Scientist: How does a small helical protein grip a surface where an exposed tryptophan and other nonpolar groups sit among backbone amides and acidic side chains? The target is a thioredoxin from Bacillota, and the binder has 94 residues.

Target: MREITDKEFYELSKTDSVKLFDFWAPWCGPCKMLAPVLEEVSNELTNIEFYKLNVDENQEAASEYGVMSIPTLLIMKNGEVLAEKSGYLPKEALKEFLSKY

Starting binder: DLIKELLKAEKKFEKAVKKLAGDDPEAKEALKELRKDVKELEKEYRGGSSKRKIRRISRRVRKKGTKIAKKYISGDGSEPAFRFLQLAYKVERQ

Computed backbone of the complex, before any changes:
Amino acid sequence: MREITDKEFYELSKTDSVKLFDFWAPWCGPCKMLAPVLEEVSNELTNIEFYKLNVDENQEAASEYGVMSIPTLLIMKNGEVLAEKSGYLPKEALKEFLSKY
Amino acid sequence: DLIKELLKAEKKFEKAVKKLAGDDPEAKEALKELRKDVKELEKEYRGGSSKRKIRRISRRVRKKGTKIAKKYISGDGSEPAFRFLQLAYKVERQ
């Protein structure tokens, strides 16, 4: 999955495709557990673009969009937040969550 | 009150670090130094110091907090760590 900056987040979130943004940090245990799940799902769902933001280095998007905990998945299209999901999810729950996009 | 929320979050962050690090003397020293910086930030923030001075202190708080989190935080300690660091960033951006 591509790691991006706050600047790239603002540019990518405005585009027409459905995008998932993973807000994470290196010290976050649940974030590390979710990472391989996201990688697997990203290879199976080609209609969704997957990105990650390290919140230690990129604090603006998390603050602006009211991210209250990590990991948090933010689903966006055309500058709009379609959904927000916090916490660890196993693969099948993540696929079900994303099925409506 | 942003600084009040930061102080509350700092206490929860320290509790999580102490639980995870136990009696590690480096952790105790790092938390003592962090606490000193947070108290300085409160004093300057409530005293109406310049935005530049408050930003400098809150950046130091955030950087020290990040180092502590990277070294000692795991599992369910992630939530109080994230909350504290996010509030320090909000004070920095004032």

Colleague: It has to cover the nonpolar patches without stranding polar groups. Every structure and outcome here is computed, not measured. At the start, the binder's fourth helix makes most of the contacts, running from the target's Trp27 loop, past its Val67 to Ile70 loop, to the helix carrying Gln59, Glu60 and Ser63. Each candidate is compared with the reference, the best design so far.

Scientist: What do Thr66 to Ile and Glu79 to Asn do to the binder?

Colleague: Predicted affinity rises, making this the reference. On the third helix, Ile66 rests against target Asp56, which threonine only grazed. On the fourth, Asn79 brushes target Ser69 and Ile70, where glutamate had no lasting contact. Either substitution could be responsible.

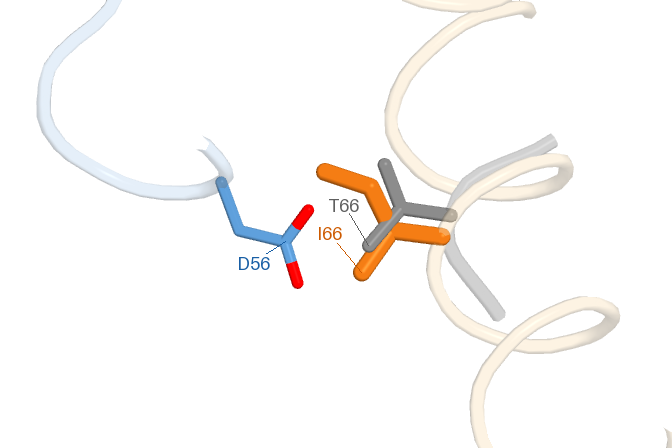
Thr66 to Ile beside target Asp56, with the old side chain gray, the new one orange and target residues blue. The close-ups each come from a single predicted structure, whose polar contacts are dashed; the text goes by what most predictions agree on, which may be fewer bonds.

Scientist: And Gly75 to Asp with Ser78 to Ile?

Colleague: The pair is predicted to be advantageous and is kept. Ser78, on the fourth helix, lay against target Trp27 and Cys28 and hydrogen-bonded to the Gly29 backbone. Isoleucine gives up that bond but also reaches Pro30 and Ile70, while Asp75, in a loop, loses glycine's faint contacts. Burying more nonpolar surface is a plausible cause.

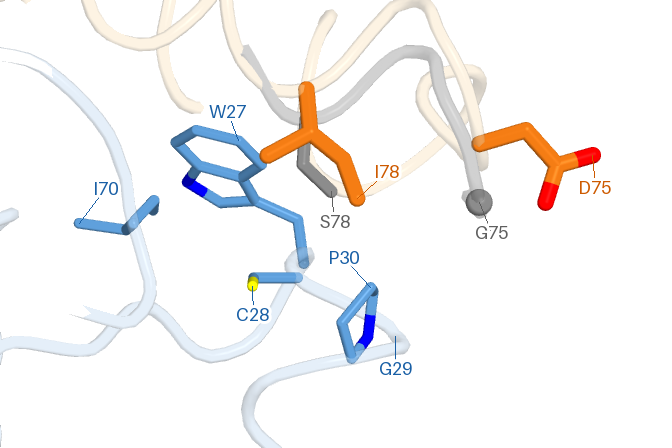
Ser78 to Ile and Gly75 to Asp, with target Trp27, Cys28, Pro30 and Ile70.

Scientist: What about Lys70 to Pro with Tyr89 to Gln?

Colleague: The modelled interaction gets much weaker, so the reference stands. Pro70 still meets target Trp27, but may distort the third helix, and binder Ile73 loses that tryptophan. On the fourth helix, Gln89 keeps tyrosine's contact with target Gln59 but not with Glu60.

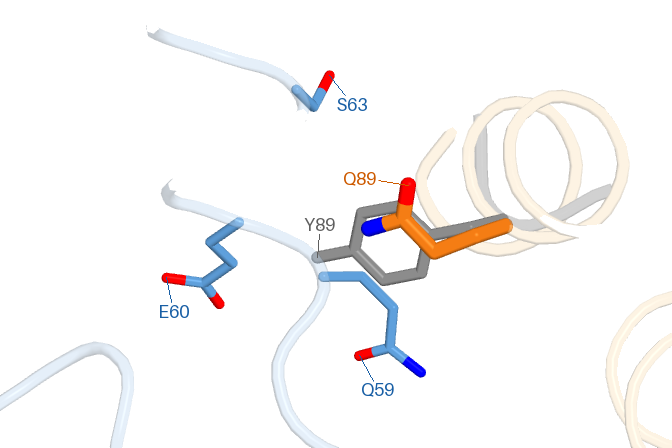
Tyr89 to Gln near target Gln59, Glu60 and Ser63.

Scientist: Ala69 to Leu and Phe82 to Val?

Colleague: They are predicted to be very damaging and are dropped. No reliable bound arrangement emerges, so only the old contacts offer clues. Ala69, on the third helix, sat against target Trp27, and Phe82, on the fourth, covered Val55 and Val67 through Ile70. Leucine may crowd the first spot, or valine underfill the second.

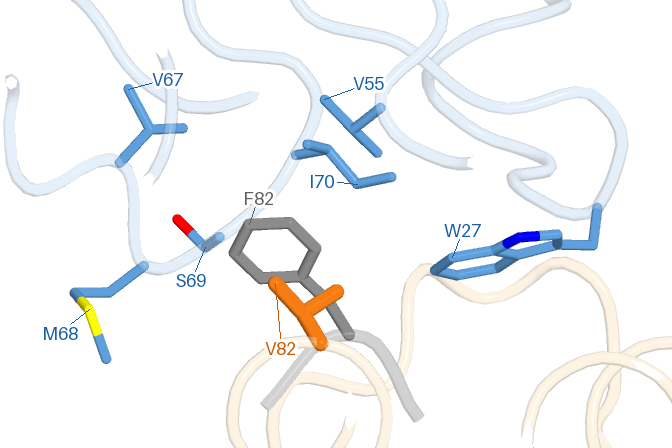
Phe82 to Val, with target Val55 and Val67 through Ile70.

Scientist: Suppose Ile78 returns to Ser while Tyr89 goes to Arg?

Colleague: Predicted affinity falls sharply, again without a trustworthy placement, and neither stays. The candidate surrenders both the isoleucine at the target's Trp27 loop and the ring against its Gln59 and Glu60, so the costs cannot be separated.

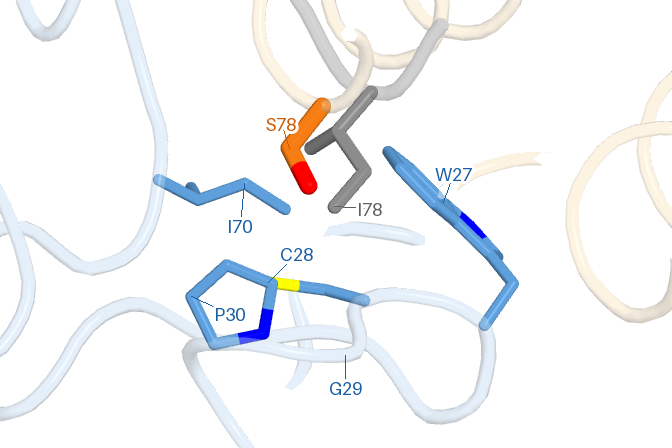
Ile78 to Ser, with target Trp27 through Pro30 and Ile70.

Scientist: How does Gln86 to Ile fare alone?

Colleague: It is predicted to bind more tightly and becomes the reference. This fourth-helix position trades a hydrogen bond to the target's Val67 backbone for packing against Gln59, Ala62 and Ser63. Binder Tyr89 and Lys90 also meet Ser63. A close nonpolar fit apparently outweighs that bond.

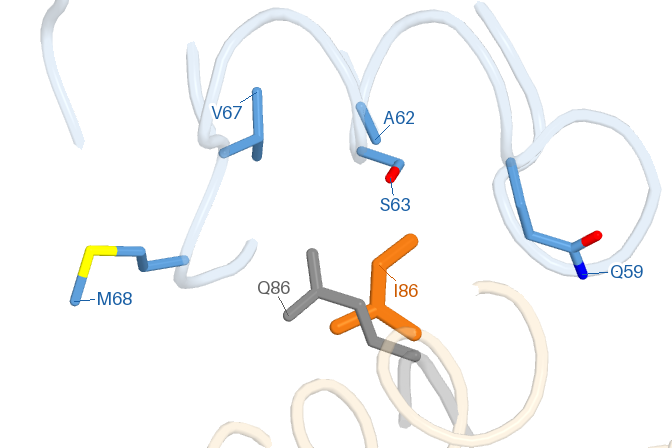
Gln86 to Ile, with target Gln59, Ala62, Ser63 and Val67.

Scientist: Asp76 to Glu?

Colleague: It is predicted to be tolerated, with no real change, and is not adopted. This loop position keeps its charge and has no persistent target contact either way.

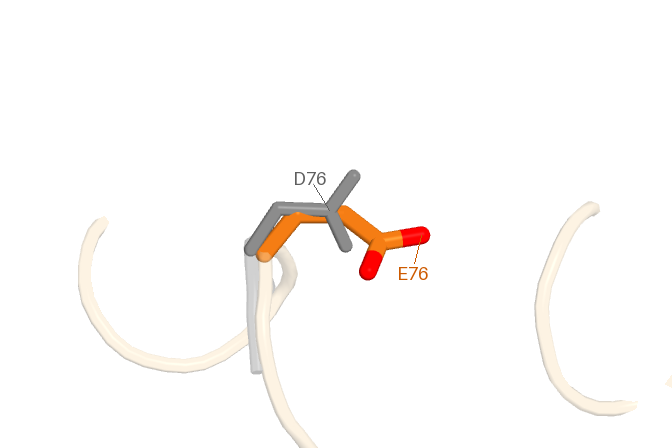
Asp76 to Glu, with no target residue close enough to draw.

Scientist: What comes of Glu26 to Asp with Ile66 to Pro?

Colleague: The modelled interaction gets stronger, and both carry forward. Position 26, on the binder's second helix, stays off the target. Pro66 lies against target Asp56 as isoleucine did. Binder Leu85 gains target Val55 and Gln59, while Lys90 loses Ser63. The helices may settle differently, but the cause is uncertain.

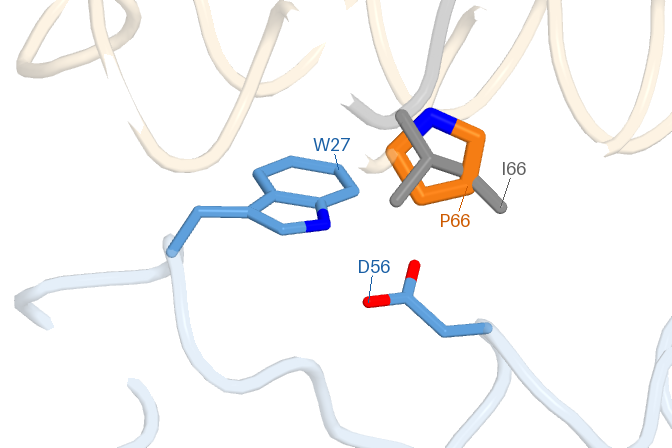
Ile66 to Pro near target Trp27 and Asp56.

Scientist: And Leu87 to Ala?

Colleague: Predicted affinity rises, giving a new reference. Neither side chain at this fourth-helix position holds the target, so the effect seems indirect. Binder Arg83 gains a hydrogen bond to the target's Met68 backbone, and Arg62 switches from bonding to packing with target Gln59. Binder Ile73 and Ile78 slip off Trp27, though, so the contacts give no simple explanation.

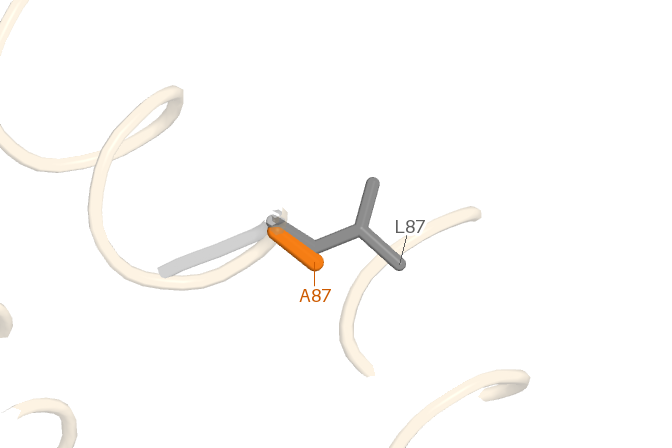
Leu87 to Ala, with no target residue near enough to show.

Scientist: Ala69 to Phe with Leu85 to Met?

Colleague: This candidate is predicted to bind far more weakly and is set aside. Position 69 still meets target Trp27, and position 85, on the fourth helix, still meets Val55. The contacts don't explain the loss, though a ring may be too bulky where alanine sat.

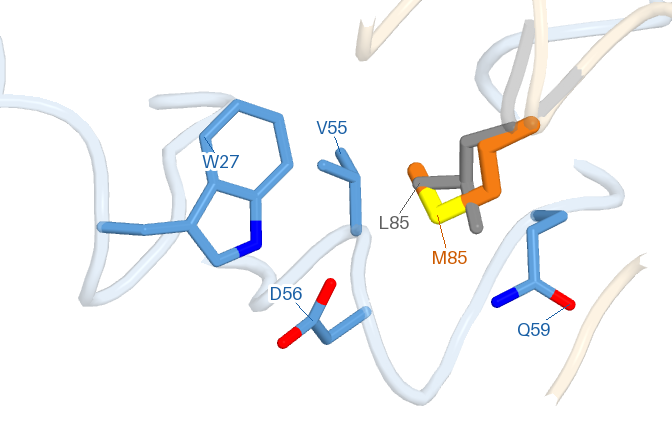
Leu85 to Met among target Trp27, Val55, Asp56 and Gln59.

Scientist: What does Lys70 to Arg do?

Colleague: Predicted affinity stays about level, so lysine remains. Arginine keeps the contact with target Trp27 and adds a salt bridge to Asp56. Exposed charge pairs often yield little, because water already solvates both partners well.

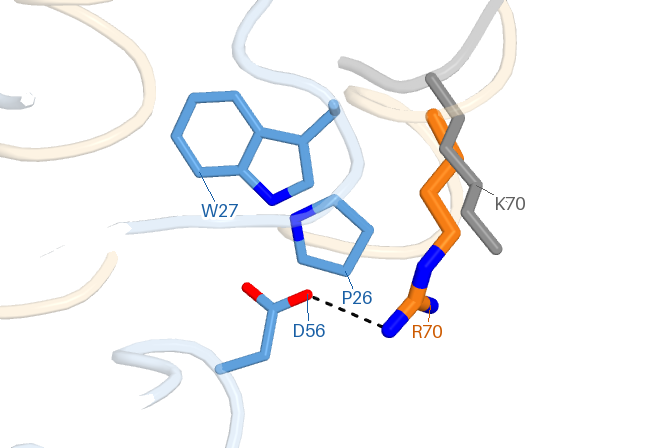
Lys70 to Arg, with target Pro26, Trp27 and Asp56.

Scientist: And Asp76 to Glu together with Leu85 to Ile?

Colleague: That is predicted to be advantageous and becomes the reference. Glu76 still has no stable contact and changed little alone, which points to Ile85. It swaps leucine's packing on target Val55 for light touches with Trp27, Val55, Asp56 and Gln59. Binder Ile73 and Ile78 regain Trp27, so the branched shape may let neighbors seat better.

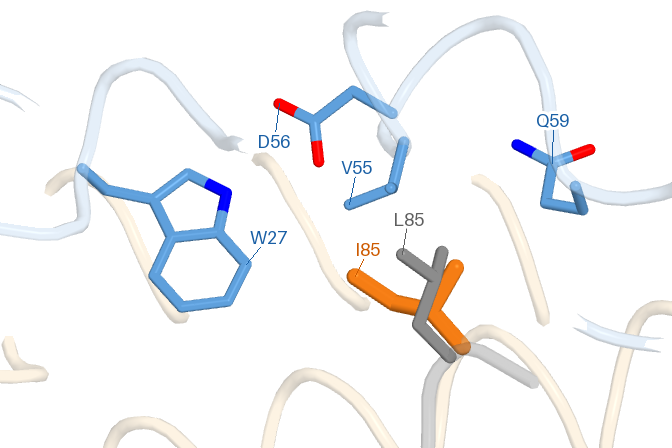
Leu85 to Ile among target Trp27, Val55, Asp56 and Gln59.

Scientist: Tyr89 to Ile with Lys90 to Ser?

Colleague: The modelled interaction gets far weaker, and both are discarded. Ile89 retains target Gln59 and Glu60 but loses Ser63, which Ser90 now hydrogen-bonds instead of packing against. Binder Asn79 also loses its bond to the target's Ile70 backbone, suggesting a disturbance along the fourth helix.

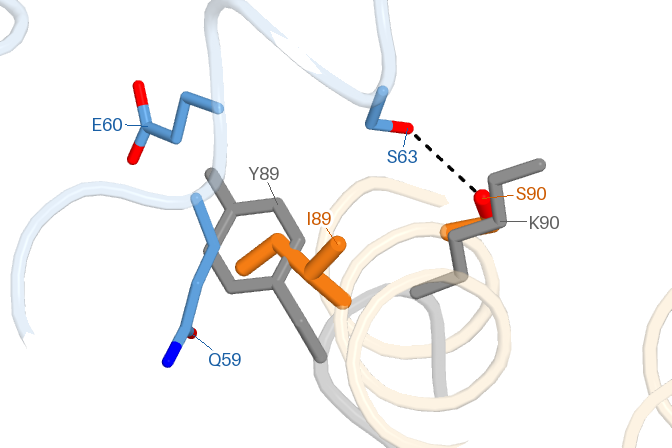
Tyr89 to Ile and Lys90 to Ser, with target Gln59, Glu60 and Ser63.

Scientist: What about Ala69 to Phe with Ile86 to Ser?

Colleague: Predicted affinity falls steeply, leaving the reference unchanged. Phe69 stays against target Trp27, but Ser86 loses isoleucine's hold on Gln59 and Ser63, and binder Pro66 leaves target Asp56. Lost packing and added bulk could both contribute.

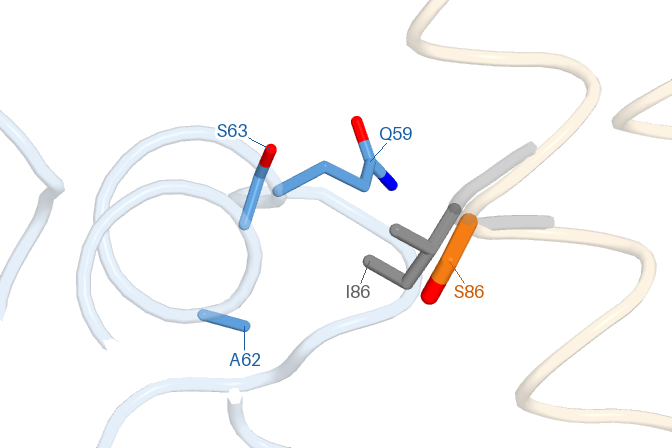
Ile86 to Ser near target Gln59, Ala62 and Ser63.

Scientist: Arg62 to His in the binder?

Colleague: It is predicted to bind more weakly, so arginine stays. From the third helix, histidine hydrogen-bonds to target Gln59, where arginine packed. Perhaps arginine's length or its charge near the target's acidic residues is worth more.

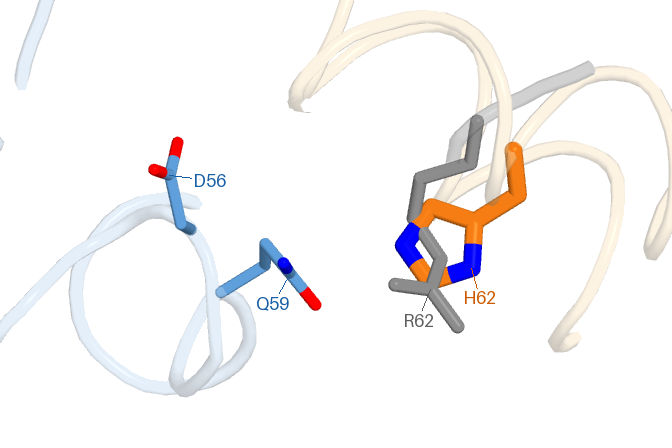
Arg62 to His near target Asp56 and Gln59.

Scientist: Ala69 to Trp with Ala81 to Val?

Colleague: They are predicted to be strongly damaging and go no further. Both alanines sat against target Trp27. Val81, on the fourth helix, still does, but Trp69 only skims it despite its size, and binder Ile73 loses it. There seems to be little spare room around that ring.

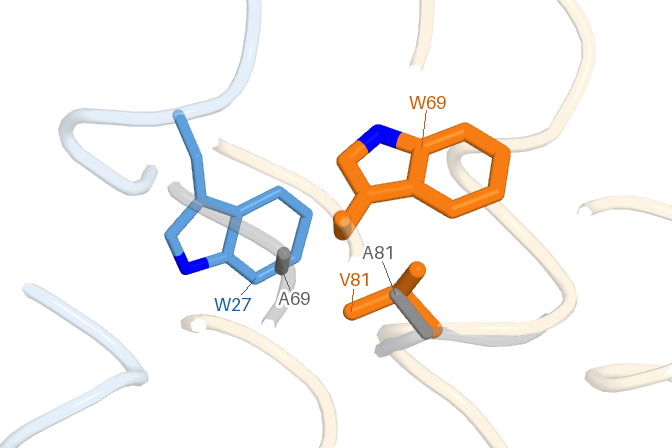
Ala81 to Val and Ala69 to Trp around target Trp27.

Scientist: And Pro66 to Ala?

Colleague: The modelled interaction gets much weaker, so proline is retained. Alanine only grazes target Asp56, as threonine did, whereas isoleucine and proline both lay against it. That packing, or proline's effect on the backbone, probably matters.

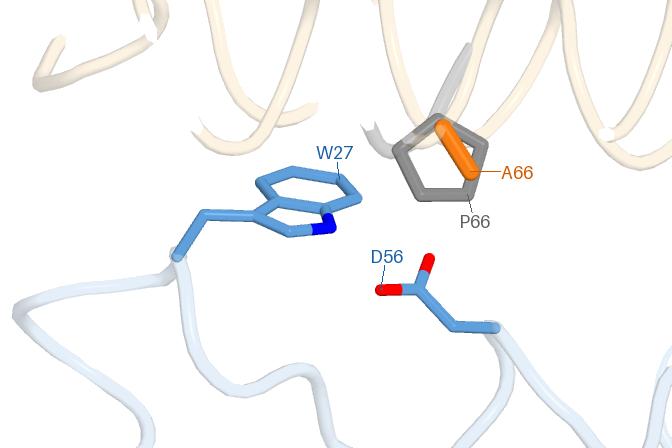
Pro66 to Ala near target Trp27 and Asp56.

Scientist: What of Asn79 to Ile with Tyr89 to Lys?

Colleague: Predicted affinity falls a long way, and neither is kept. Ile79 still touches target Ser69, but its side chain cannot make asparagine's hydrogen bond to the Ile70 backbone. Lys89 forms a salt bridge with target Glu60 and loses Ser63. The charge pair apparently fails to offset the losses.

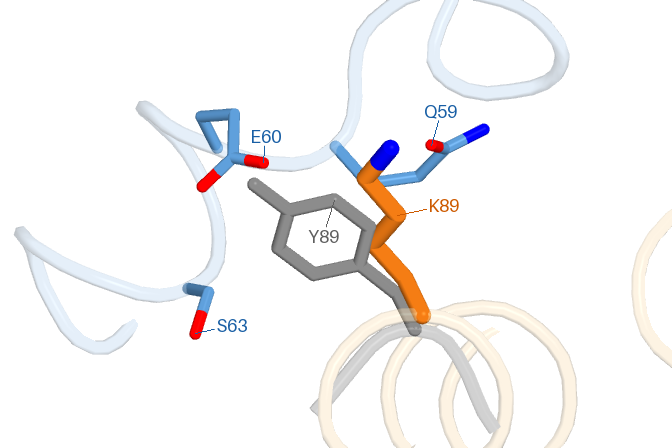
Tyr89 to Lys with target Gln59, Glu60 and Ser63.

Scientist: Which design comes out best overall?

Colleague: The reference that took on Glu76 and Ile85. It is predicted to bind far more tightly than the start, with a confidently modelled interface.

Final binder: DLIKELLKAEKKFEKAVKKLAGDDPDAKEALKELRKDVKELEKEYRGGSSKRKIRRISRRVRKKGPKIAKKYISDEGINPAFRFIIAAYKVERQ

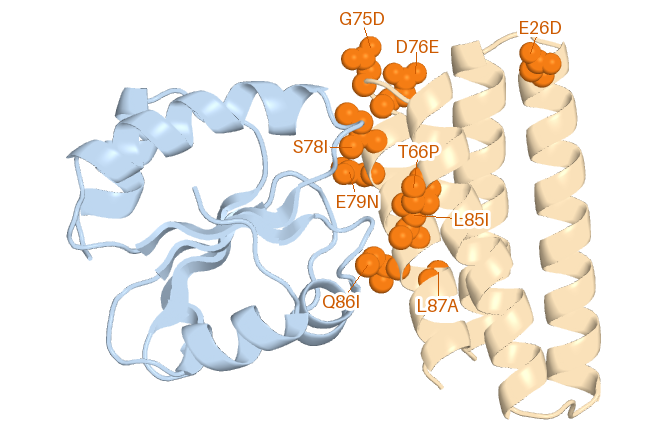
The final complex, with the target pale blue, the binder pale orange and side chains that differ from the start as orange spheres.

Scientist: So what does this target want from a binder?

Colleague: The predictions favor close packing around target Trp27, with small alanines at binder positions 69 and 81 and isoleucines at 73 and 78. They favor aromatic Phe82 across target Val55 and the Val67 to Ile70 loop, with binder Asn79 and Arg83 bonding to that loop's backbone. Along the target's Gln59 to Ser63 stretch, they favor nonpolar Ile86, the ring of Tyr89 and the long chains of Arg62 and Lys90. Binder Pro66 suits target Asp56, with Ile85 nearby and Ala87 off the interface.

They argue against enlarging position 69, shrinking 78, 82 or 86, and replacing Tyr89, although those substitutions all came paired with others. Alanine at 66 and histidine at 62 are disfavored on their own, and new salt bridges bring no evident predicted gain.